# Side-chain changes at the interface of a minibinder and an RHS repeat protein

The target is an RHS repeat domain-containing protein from Ideonella azotifigens, possibly a single domain of it, with the sequence: LLKQVTQADGSWTLNTYDDAHRLTDVSSSDGNSEHYELDNAGNRLTESYYKGTDPATKVLVKTITRTYDALGRLQSVSGL

The starting design is a 75-residue helical minibinder: SLERPLREFRDFSLEFVRNPPGLSLAGYRRAFRIIKHYYVKEFVKRNPGASEAEKRELERRLDGVREELLAEIAQ

Backbone model:
């Protein structure tokens, strides 16, 4: 699912949701984008931040990775 | 067929132009590239057996629609 979100100042994002309606991608009018990888419980395993919005040319800036234990509790964070 | 992703791309892109109106041509071009990428990914997901030739043809036709829309905006 693709949705547009537009702010009063004219800025906007294009948001992509998976089949479970969970946010997976954000592309912003400011020229930046974000991608999320989710586990089966909906926890964010990775958050990737890019300069640029074009899949062919955007540049990875930062990746935050998290692990979770069997009870869903945050176990580790890296990439901050 | 390629009709569904082409129709969906055109429809979403036209609605995007209406909300928000008045972006620069560069702004619209960037948005249309994002929208195109989404519908190519959806096509591949719906059609896992699709060939690279079919994917490339979809991309070519989507590029054509994008240039049509940009030309209309530029008027």
């Amino acid at each position: 699912l693709l949705k547009q979100v537009t702010q009063a100042d004219g800025s906007w994002t294009l948001n992509t949701y998976d089949d479970a309606h969970r946010l997976t991608d954000v592309s912003s009018s400011d020229g930046n984008s974000e991608h999320y990888e989710l586990d089966n419980a909906g926890n964010r395993l990775t958050e990737s931040y890019y300069k640029g919005t074009d899949p062919a040319t955007k540049v990875l800036v930062k990746t935050i990775t998290r692990t979770y234990d069997a009870l869903g509790r945050l176990q580790s964070v890296s990439g901050l | 067929s390629l009709e569904r992703p082409l129709r969906e791309f055109r429809d979403f892109s036209l609605e995007f132009v209406r909300n928000p109106p008045g972006l620069s041509l560069a702004g619209y071009r960037r948005a249309f590239r994002i929208i195109k990428h989404y519908y190519v990914k959806e096509f591949v997901k719906r059609n896992p057996g699709a060939s690279e030739a079919e994917k490339r043809e979809l991309e070519r036709r989507l590029d054509g629609v994008r240039e049509e829309l940009l030309a209309e905006i530029a008027q």

The site lies mostly on β-strands, where target Leu2, Trp12 and Leu14 form a hydrophobic patch bordered by polar residues and loops. The binder covers this patch with Phe12 and Phe16 from helix 1, Pro20 and Leu23 from the following loop, and Ala31, Ile34, Ile35 and Tyr38 from helix 2.

All structures and effects on binding described here come from computation rather than experiment. Each trial alters the best design so far, called the incumbent, and is compared with it. Every change is made in the binder.

## Helix 1 and the adjoining loop

The first trial makes the change F12K in helix 1, where Phe12 rests against target Leu2, Lys3 and Leu14. The variant is a poorer predicted binder and is set aside. It cannot be placed reliably on the target, so the contacts of Lys12 are unknown. A likely reason is that a positive charge fits badly among leucines and next to another lysine.

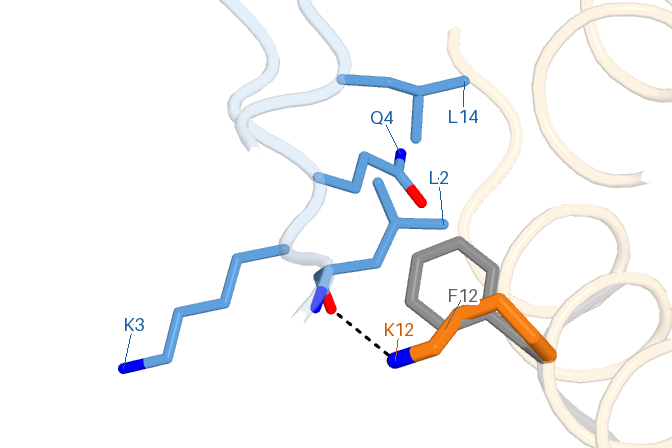
The F12K change beside target Leu2, Lys3, Gln4 and Leu14, with the old side chain in gray, the new one in orange and target residues in blue. Here and below, any dashes link polar atoms that lie close in one sampled model; a bond that most other predictions lack is treated as absent in the text.

L23V shortens a loop residue that lies against target Trp12. Predicted binding is about the same, and the starting design remains the incumbent. Val23 only grazes the tryptophan, and binder Phe16 loses its contact with target Leu14, which suggests that close packing at position 23 is not essential.

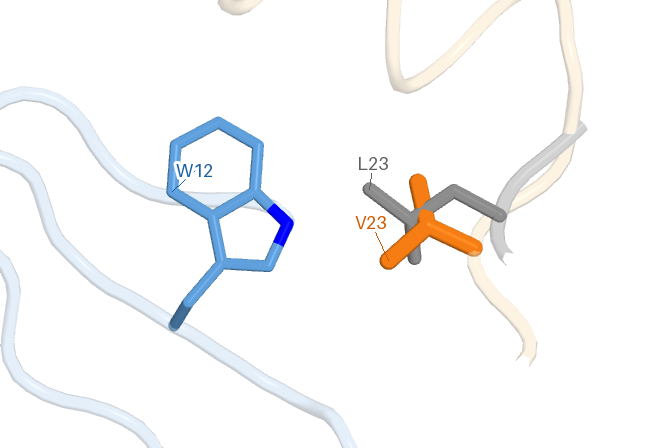
The L23V change next to target Trp12.

F12H, F16M and N19E are tried together in helix 1. Phe12 touches target Leu2, Lys3 and Leu14, Phe16 covers target Gln4, Trp12 and Leu14, and the backbone of Asn19 hydrogen-bonds to Gln4. The modelled interface holds roughly level, and the changes are not kept. His12 packs against Leu2 and bonds to its backbone, Met16 meets Leu2 and Gln4, and Glu19 has no steady partner. The backbone of binder Pro21 now bonds to Gln4, while binder Ile35 loses target Leu14. The new polar contacts may offset the thinner hydrophobic cover.

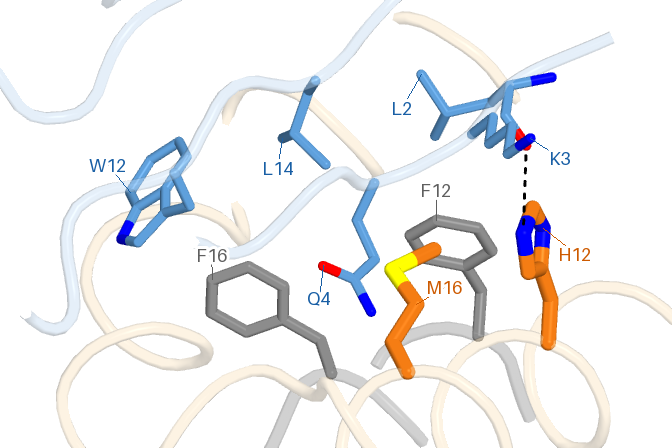
F16M and F12H among target Leu2, Lys3, Gln4, Trp12 and Leu14.

P20R replaces the loop proline that sits on target Trp12. This change is predicted to boost binding, and the variant becomes the incumbent. Arg20 retains the contact with Trp12, lies along target Gln4, and hydrogen-bonds to both Gln4 and target Thr6. Gln4 also gains packing from binder Phe12 and a hydrogen bond from binder Asn19. Arginine probably suits this border because its aliphatic stem can cover the ring while its tip reaches polar side chains.

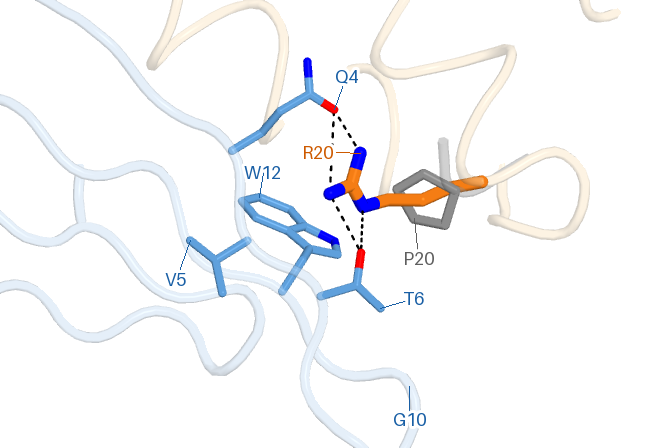
P20R with target Gln4, Thr6, Gly10 and Trp12.

F16Q puts an amide in place of the helix 1 ring that spans target Gln4, Trp12 and Leu14. The modelled interface deteriorates sharply, and Phe16 stays. No dependable bound arrangement emerges. Since methionine is tolerated here alongside other changes, the likely problem is the polarity of glutamine more than the loss of aromaticity.

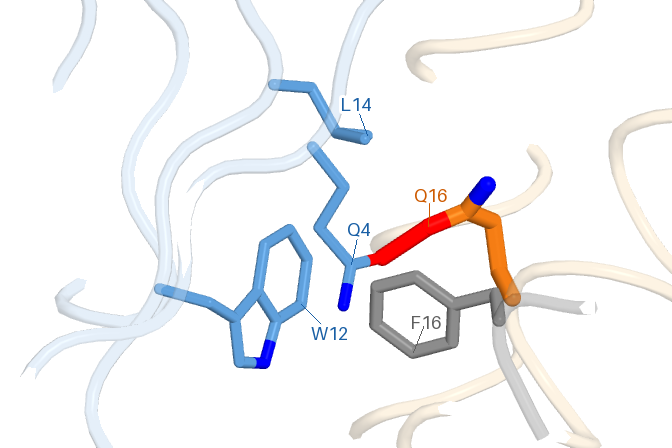
F16Q facing target Gln4, Trp12 and Leu14.

The next trial combines E15R, R20M and Y39I. Glu15 in helix 1 brushes target Gln4, Tyr39 in helix 2 brushes target Leu2, and Arg20 engages target Gln4, Thr6 and Trp12. The result is a far poorer predicted binder, with no trustworthy placement, and it is discarded. Methionine cannot make the side-chain hydrogen bonds of arginine, which may contribute, but the other changes could matter as much.

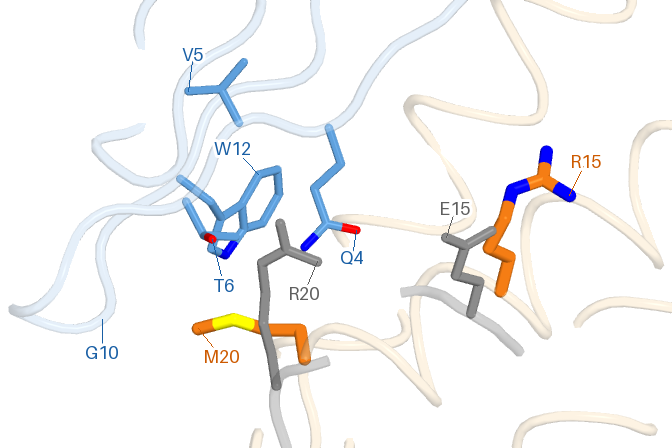
R20M and E15R near target Gln4, Thr6, Gly10 and Trp12.

## Helix 2 and the hydrophobic patch

F12H returns, now with I34Y and I35M in helix 2. In the incumbent, Phe12 contacts target Leu2, Lys3, Gln4 and Leu14; Ile34 nestles among target Trp12, Leu14, Ser27 and Thr53; and Ile35 meets both leucines. The set is predicted to diminish binding greatly and is not retained. The complex is too uncertain to yield contacts. Because His12 appears earlier in a neutral combination, suspicion falls on the isoleucine replacements, perhaps a tyrosine too large for its recess, although neither is tested alone.

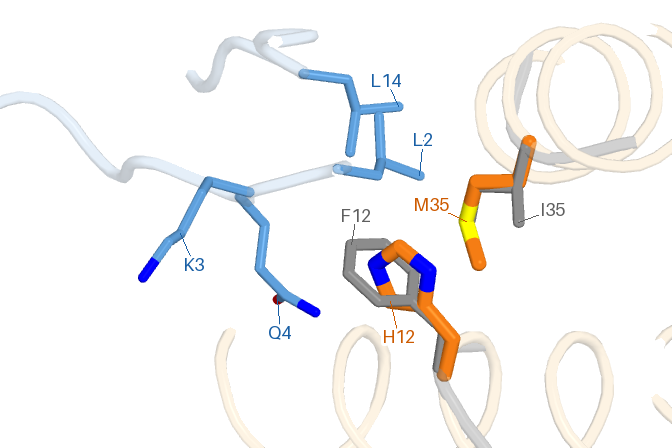
F12H and I35M, laid onto the earlier design's pose, with target Leu2, Lys3, Gln4 and Leu14.

F16I, R30K and I34A involve both helices. Phe16 and Ile34 each press on target Trp12 and Leu14, whereas Arg30 in helix 2 only skims target Trp12, Ser28, Ser29, Gly31 and Thr53. Predicted binding falls steeply, and the incumbent stands. The variant finds no well-defined position on the target. Shrinking two central hydrophobic side chains at once plausibly leaves the patch poorly covered, though the share of each change is unknown.

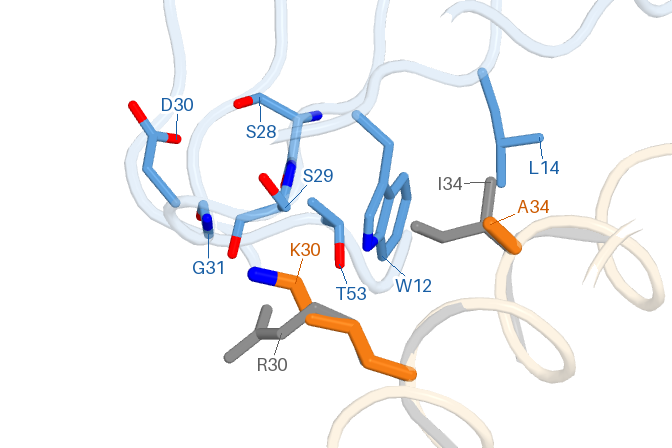
I34A and R30K, superimposed on the earlier design's pose, near target Trp12, Leu14, Ser29 and Thr53.

R30Q alters the same lightly engaged arginine, together with K55I and E59K in helix 3, where neither original residue has a steady target contact. The modelled interface improves greatly, and all three changes pass into the incumbent. Gln30 packs against target Trp12 and Ser29 and hydrogen-bonds to the Ser29 backbone, while Ile55 and Lys59 remain without steady partners.

Contacts shift elsewhere too. Binder Arg20 now rests on target Gly10 and bonds to its backbone, and binder His37 gains target Asp54, while target Gln4 loses its packing with Phe12 and its hydrogen bonds with Asn19 and Arg20. The shorter, neutral glutamine may fit better between Trp12 and Ser29, but the helix 3 changes could act indirectly through the fold, so the credit belongs to the set.

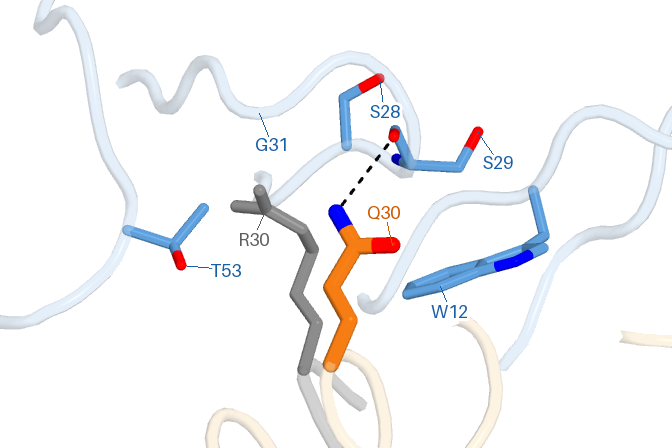
R30Q beside target Trp12, Ser28, Ser29, Gly31 and Thr53.

## The surroundings of target Trp12 and the polar rim

R20L, A31D and Y38S are made together. Arg20 bonds to the backbone of target Gly10, and in helix 2 Ala31 sits against target Trp12 while Tyr38 covers target Leu1, Leu2 and Thr16 and bonds to the Leu1 backbone. This variant is a much poorer predicted binder and is dropped. With no reliable model of its complex, several explanations remain open: lost backbone hydrogen bonds, lost tyrosine packing, or a carboxylate forced against the tryptophan.

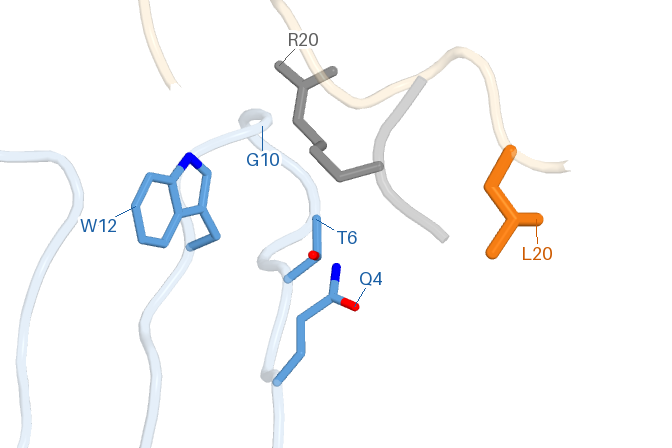
R20L, laid onto the earlier design's pose, with target Gln4, Thr6, Gly10 and Trp12.

F16S, R20E and L23I affect the ring over target Gln4, Trp12 and Leu14, the arginine at target Gly10, and the loop leucine on Trp12. Together they are predicted to diminish binding severely, and none is kept. The bound geometry is unresolved. A small polar residue at position 16 would be expected to share the weakness of glutamine, and the glutamate side chain cannot donate a hydrogen bond as arginine does, but these effects are not separated.

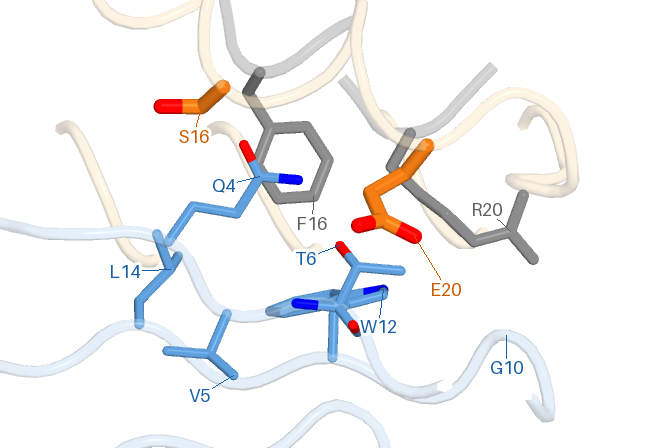
R20E and F16S, overlaid on the earlier design's pose, near target Gln4, Gly10, Trp12 and Leu14.

F16N changes that ring again, accompanied by K41A and K45E in helix 2. Lys41 makes only glancing contact with target Asp25, and Lys45 forms a salt bridge with target Asp19. The modelled interface deteriorates markedly, leaving the incumbent in place. No new contacts can be assigned with confidence. A polar residue on the hydrophobic patch is again a likely cost, and Glu45 may add repulsion from Asp19.

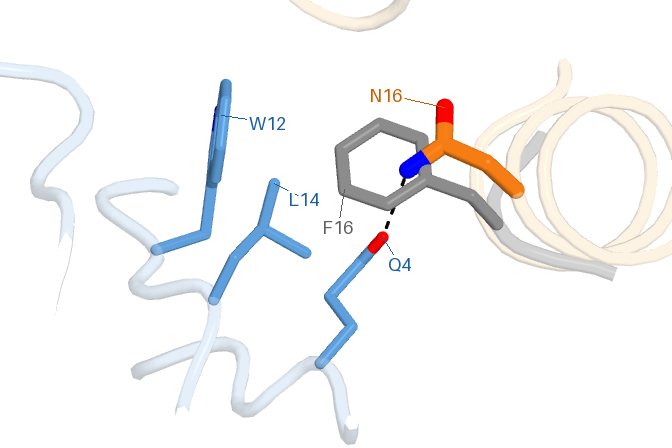
F16N facing target Gln4, Trp12 and Leu14.

## Helix surfaces in and around the site

V17A trims a helix 1 residue that has no steady contact with the target. Predicted binding is essentially unchanged, and valine is retained. Ala17 likewise has no partner, yet binder Phe12, Asn19 and Arg20 regain their contacts with target Gln4, as Arg20 leaves target Gly10 and binder Leu23 loses its packing on target Trp12. The loop thus seems to have alternative arrangements of similar merit.

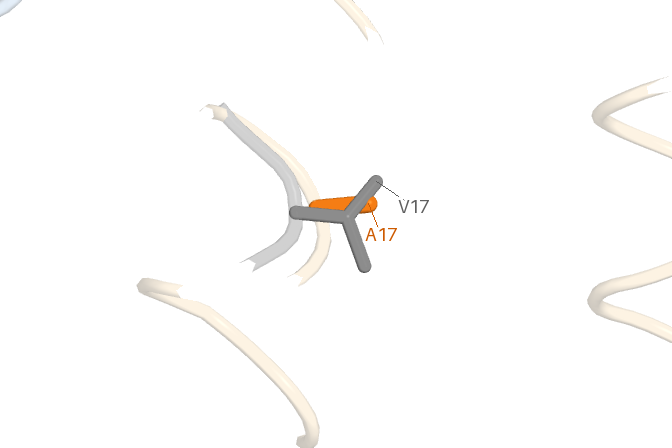
V17A, with no target residue close enough to be drawn.

L14Q concerns the binder's own Leu14, another helix 1 residue without a lasting target contact. The variant is a comparable predicted binder and is not adopted. Gln14 does not engage the target either, which probably explains why polarity is tolerated here and not at position 16.

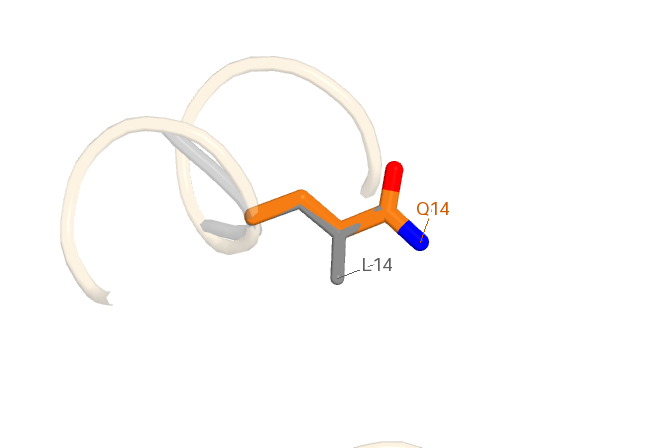
The binder's L14Q change, with no target residue near enough to be shown.

E15R, A31S and I35V alter a glutamate that grazes target Gln4, the alanine against target Trp12, and the isoleucine on target Leu2 and Leu14. A large loss of predicted binding follows, and the set is rejected. The variant has no credible docked position. A hydroxyl beside the tryptophan and a shorter reach toward the leucines could both loosen the packing. However, E15R occurs only in combinations that fare very badly, so its own role cannot be excluded.

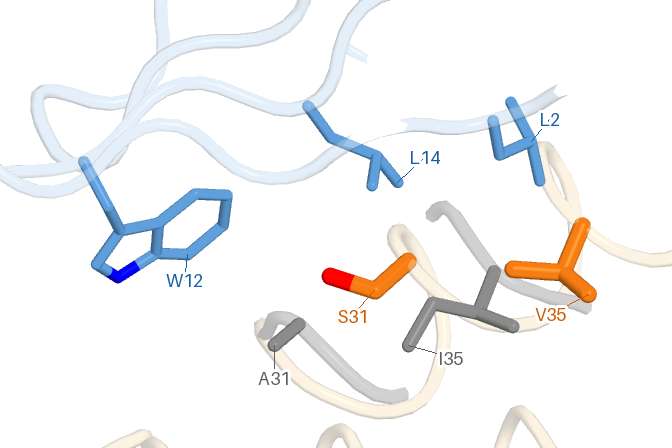
I35V and A31S with target Leu2, Trp12 and Leu14.

N19Y introduces a ring at the end of helix 1, where Asn19 now only brushes target Gln4 and Thr6. The change is predicted to diminish binding, and asparagine stays. Tyr19 scarcely reaches Gln4. Binder Arg20 gives up its packing on target Gly10 for packing on target Trp12 and a hydrogen bond to Thr6, and binder Phe12 regains Gln4. These contacts do not readily explain the decline.

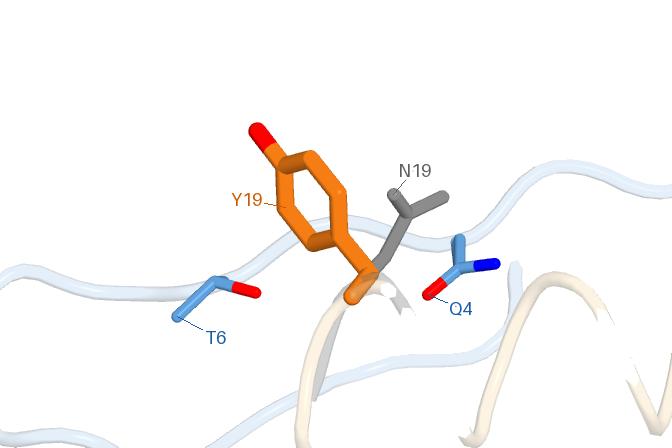
N19Y next to target Gln4 and Thr6.

H37R lengthens a helix 2 residue that leans on Asp54 and Pro55 in a target loop. The modelled interface is about as good as before, and the incumbent is kept. Arg37 preserves both contacts and adds a hydrogen bond to target Thr53. At this edge of the site, such a bond may do little more than replace one with water.

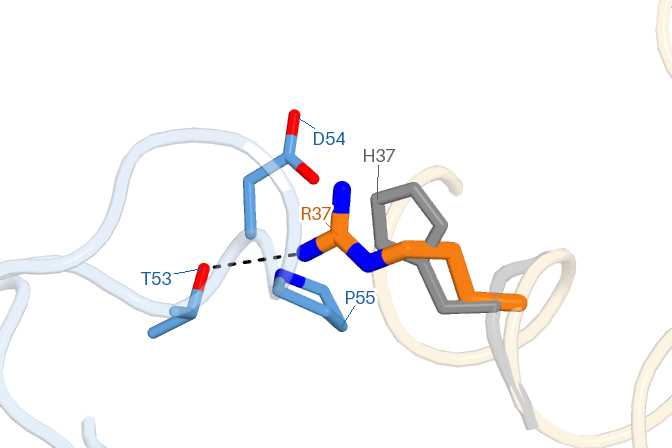
H37R beside target Thr53, Asp54 and Pro55.

## The interface as a whole

The best design carries P20R, R30Q, K55I and E59K. It is a far better predicted binder than the starting design, and its interface is modelled with confidence.

Its sequence is: SLERPLREFRDFSLEFVRNRPGLSLAGYRQAFRIIKHYYVKEFVKRNPGASEAEIRELKRRLDGVREELLAEIAQ

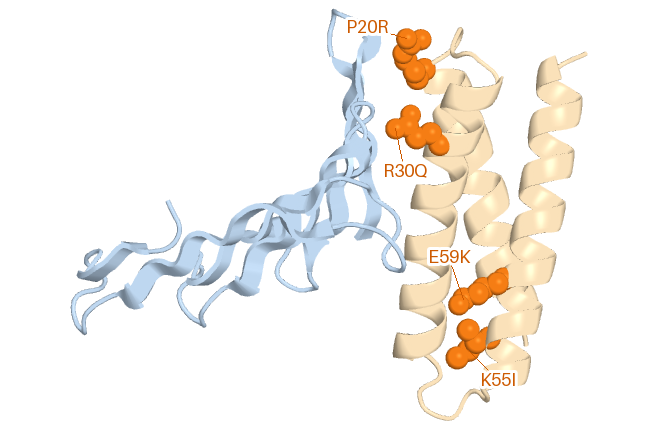
The whole final complex, with the target in pale blue, the binder in pale orange and the side chains that differ from the start as orange spheres.

The predictions favor a binder that covers target Leu2, Trp12 and Leu14 with closely fitted nonpolar side chains: phenylalanines at binder positions 12 and 16, isoleucines at 34 and 35, and a small alanine at 31. Single changes support this at positions 12 and 16, where histidine and methionine are also tolerated in one combination. The case for 31, 34 and 35 rests on grouped changes.

Around that core, the predictions favor side chains that both pack and hydrogen-bond. Arg20 is the clearest example, reaching either target Gln4 and Thr6 or the Gly10 backbone. Gln30 bonds to the backbone of target Ser29 and is best kept with its helix 3 companions, Ile55 and Lys59. Tyr38 at target Leu1 and Lys45 opposite target Asp19 are worth preserving, although neither is tested alone. Binder positions 14, 17, 23 and 37 each accept the single change tried, without predicted gain.

The predictions argue against lysine at position 12, polar residues at 16 and tyrosine at 19. With less certainty, they also disfavor polarity at 31, reshaping the isoleucines at 34 and 35, replacing Arg20, and reversing the charge at 45.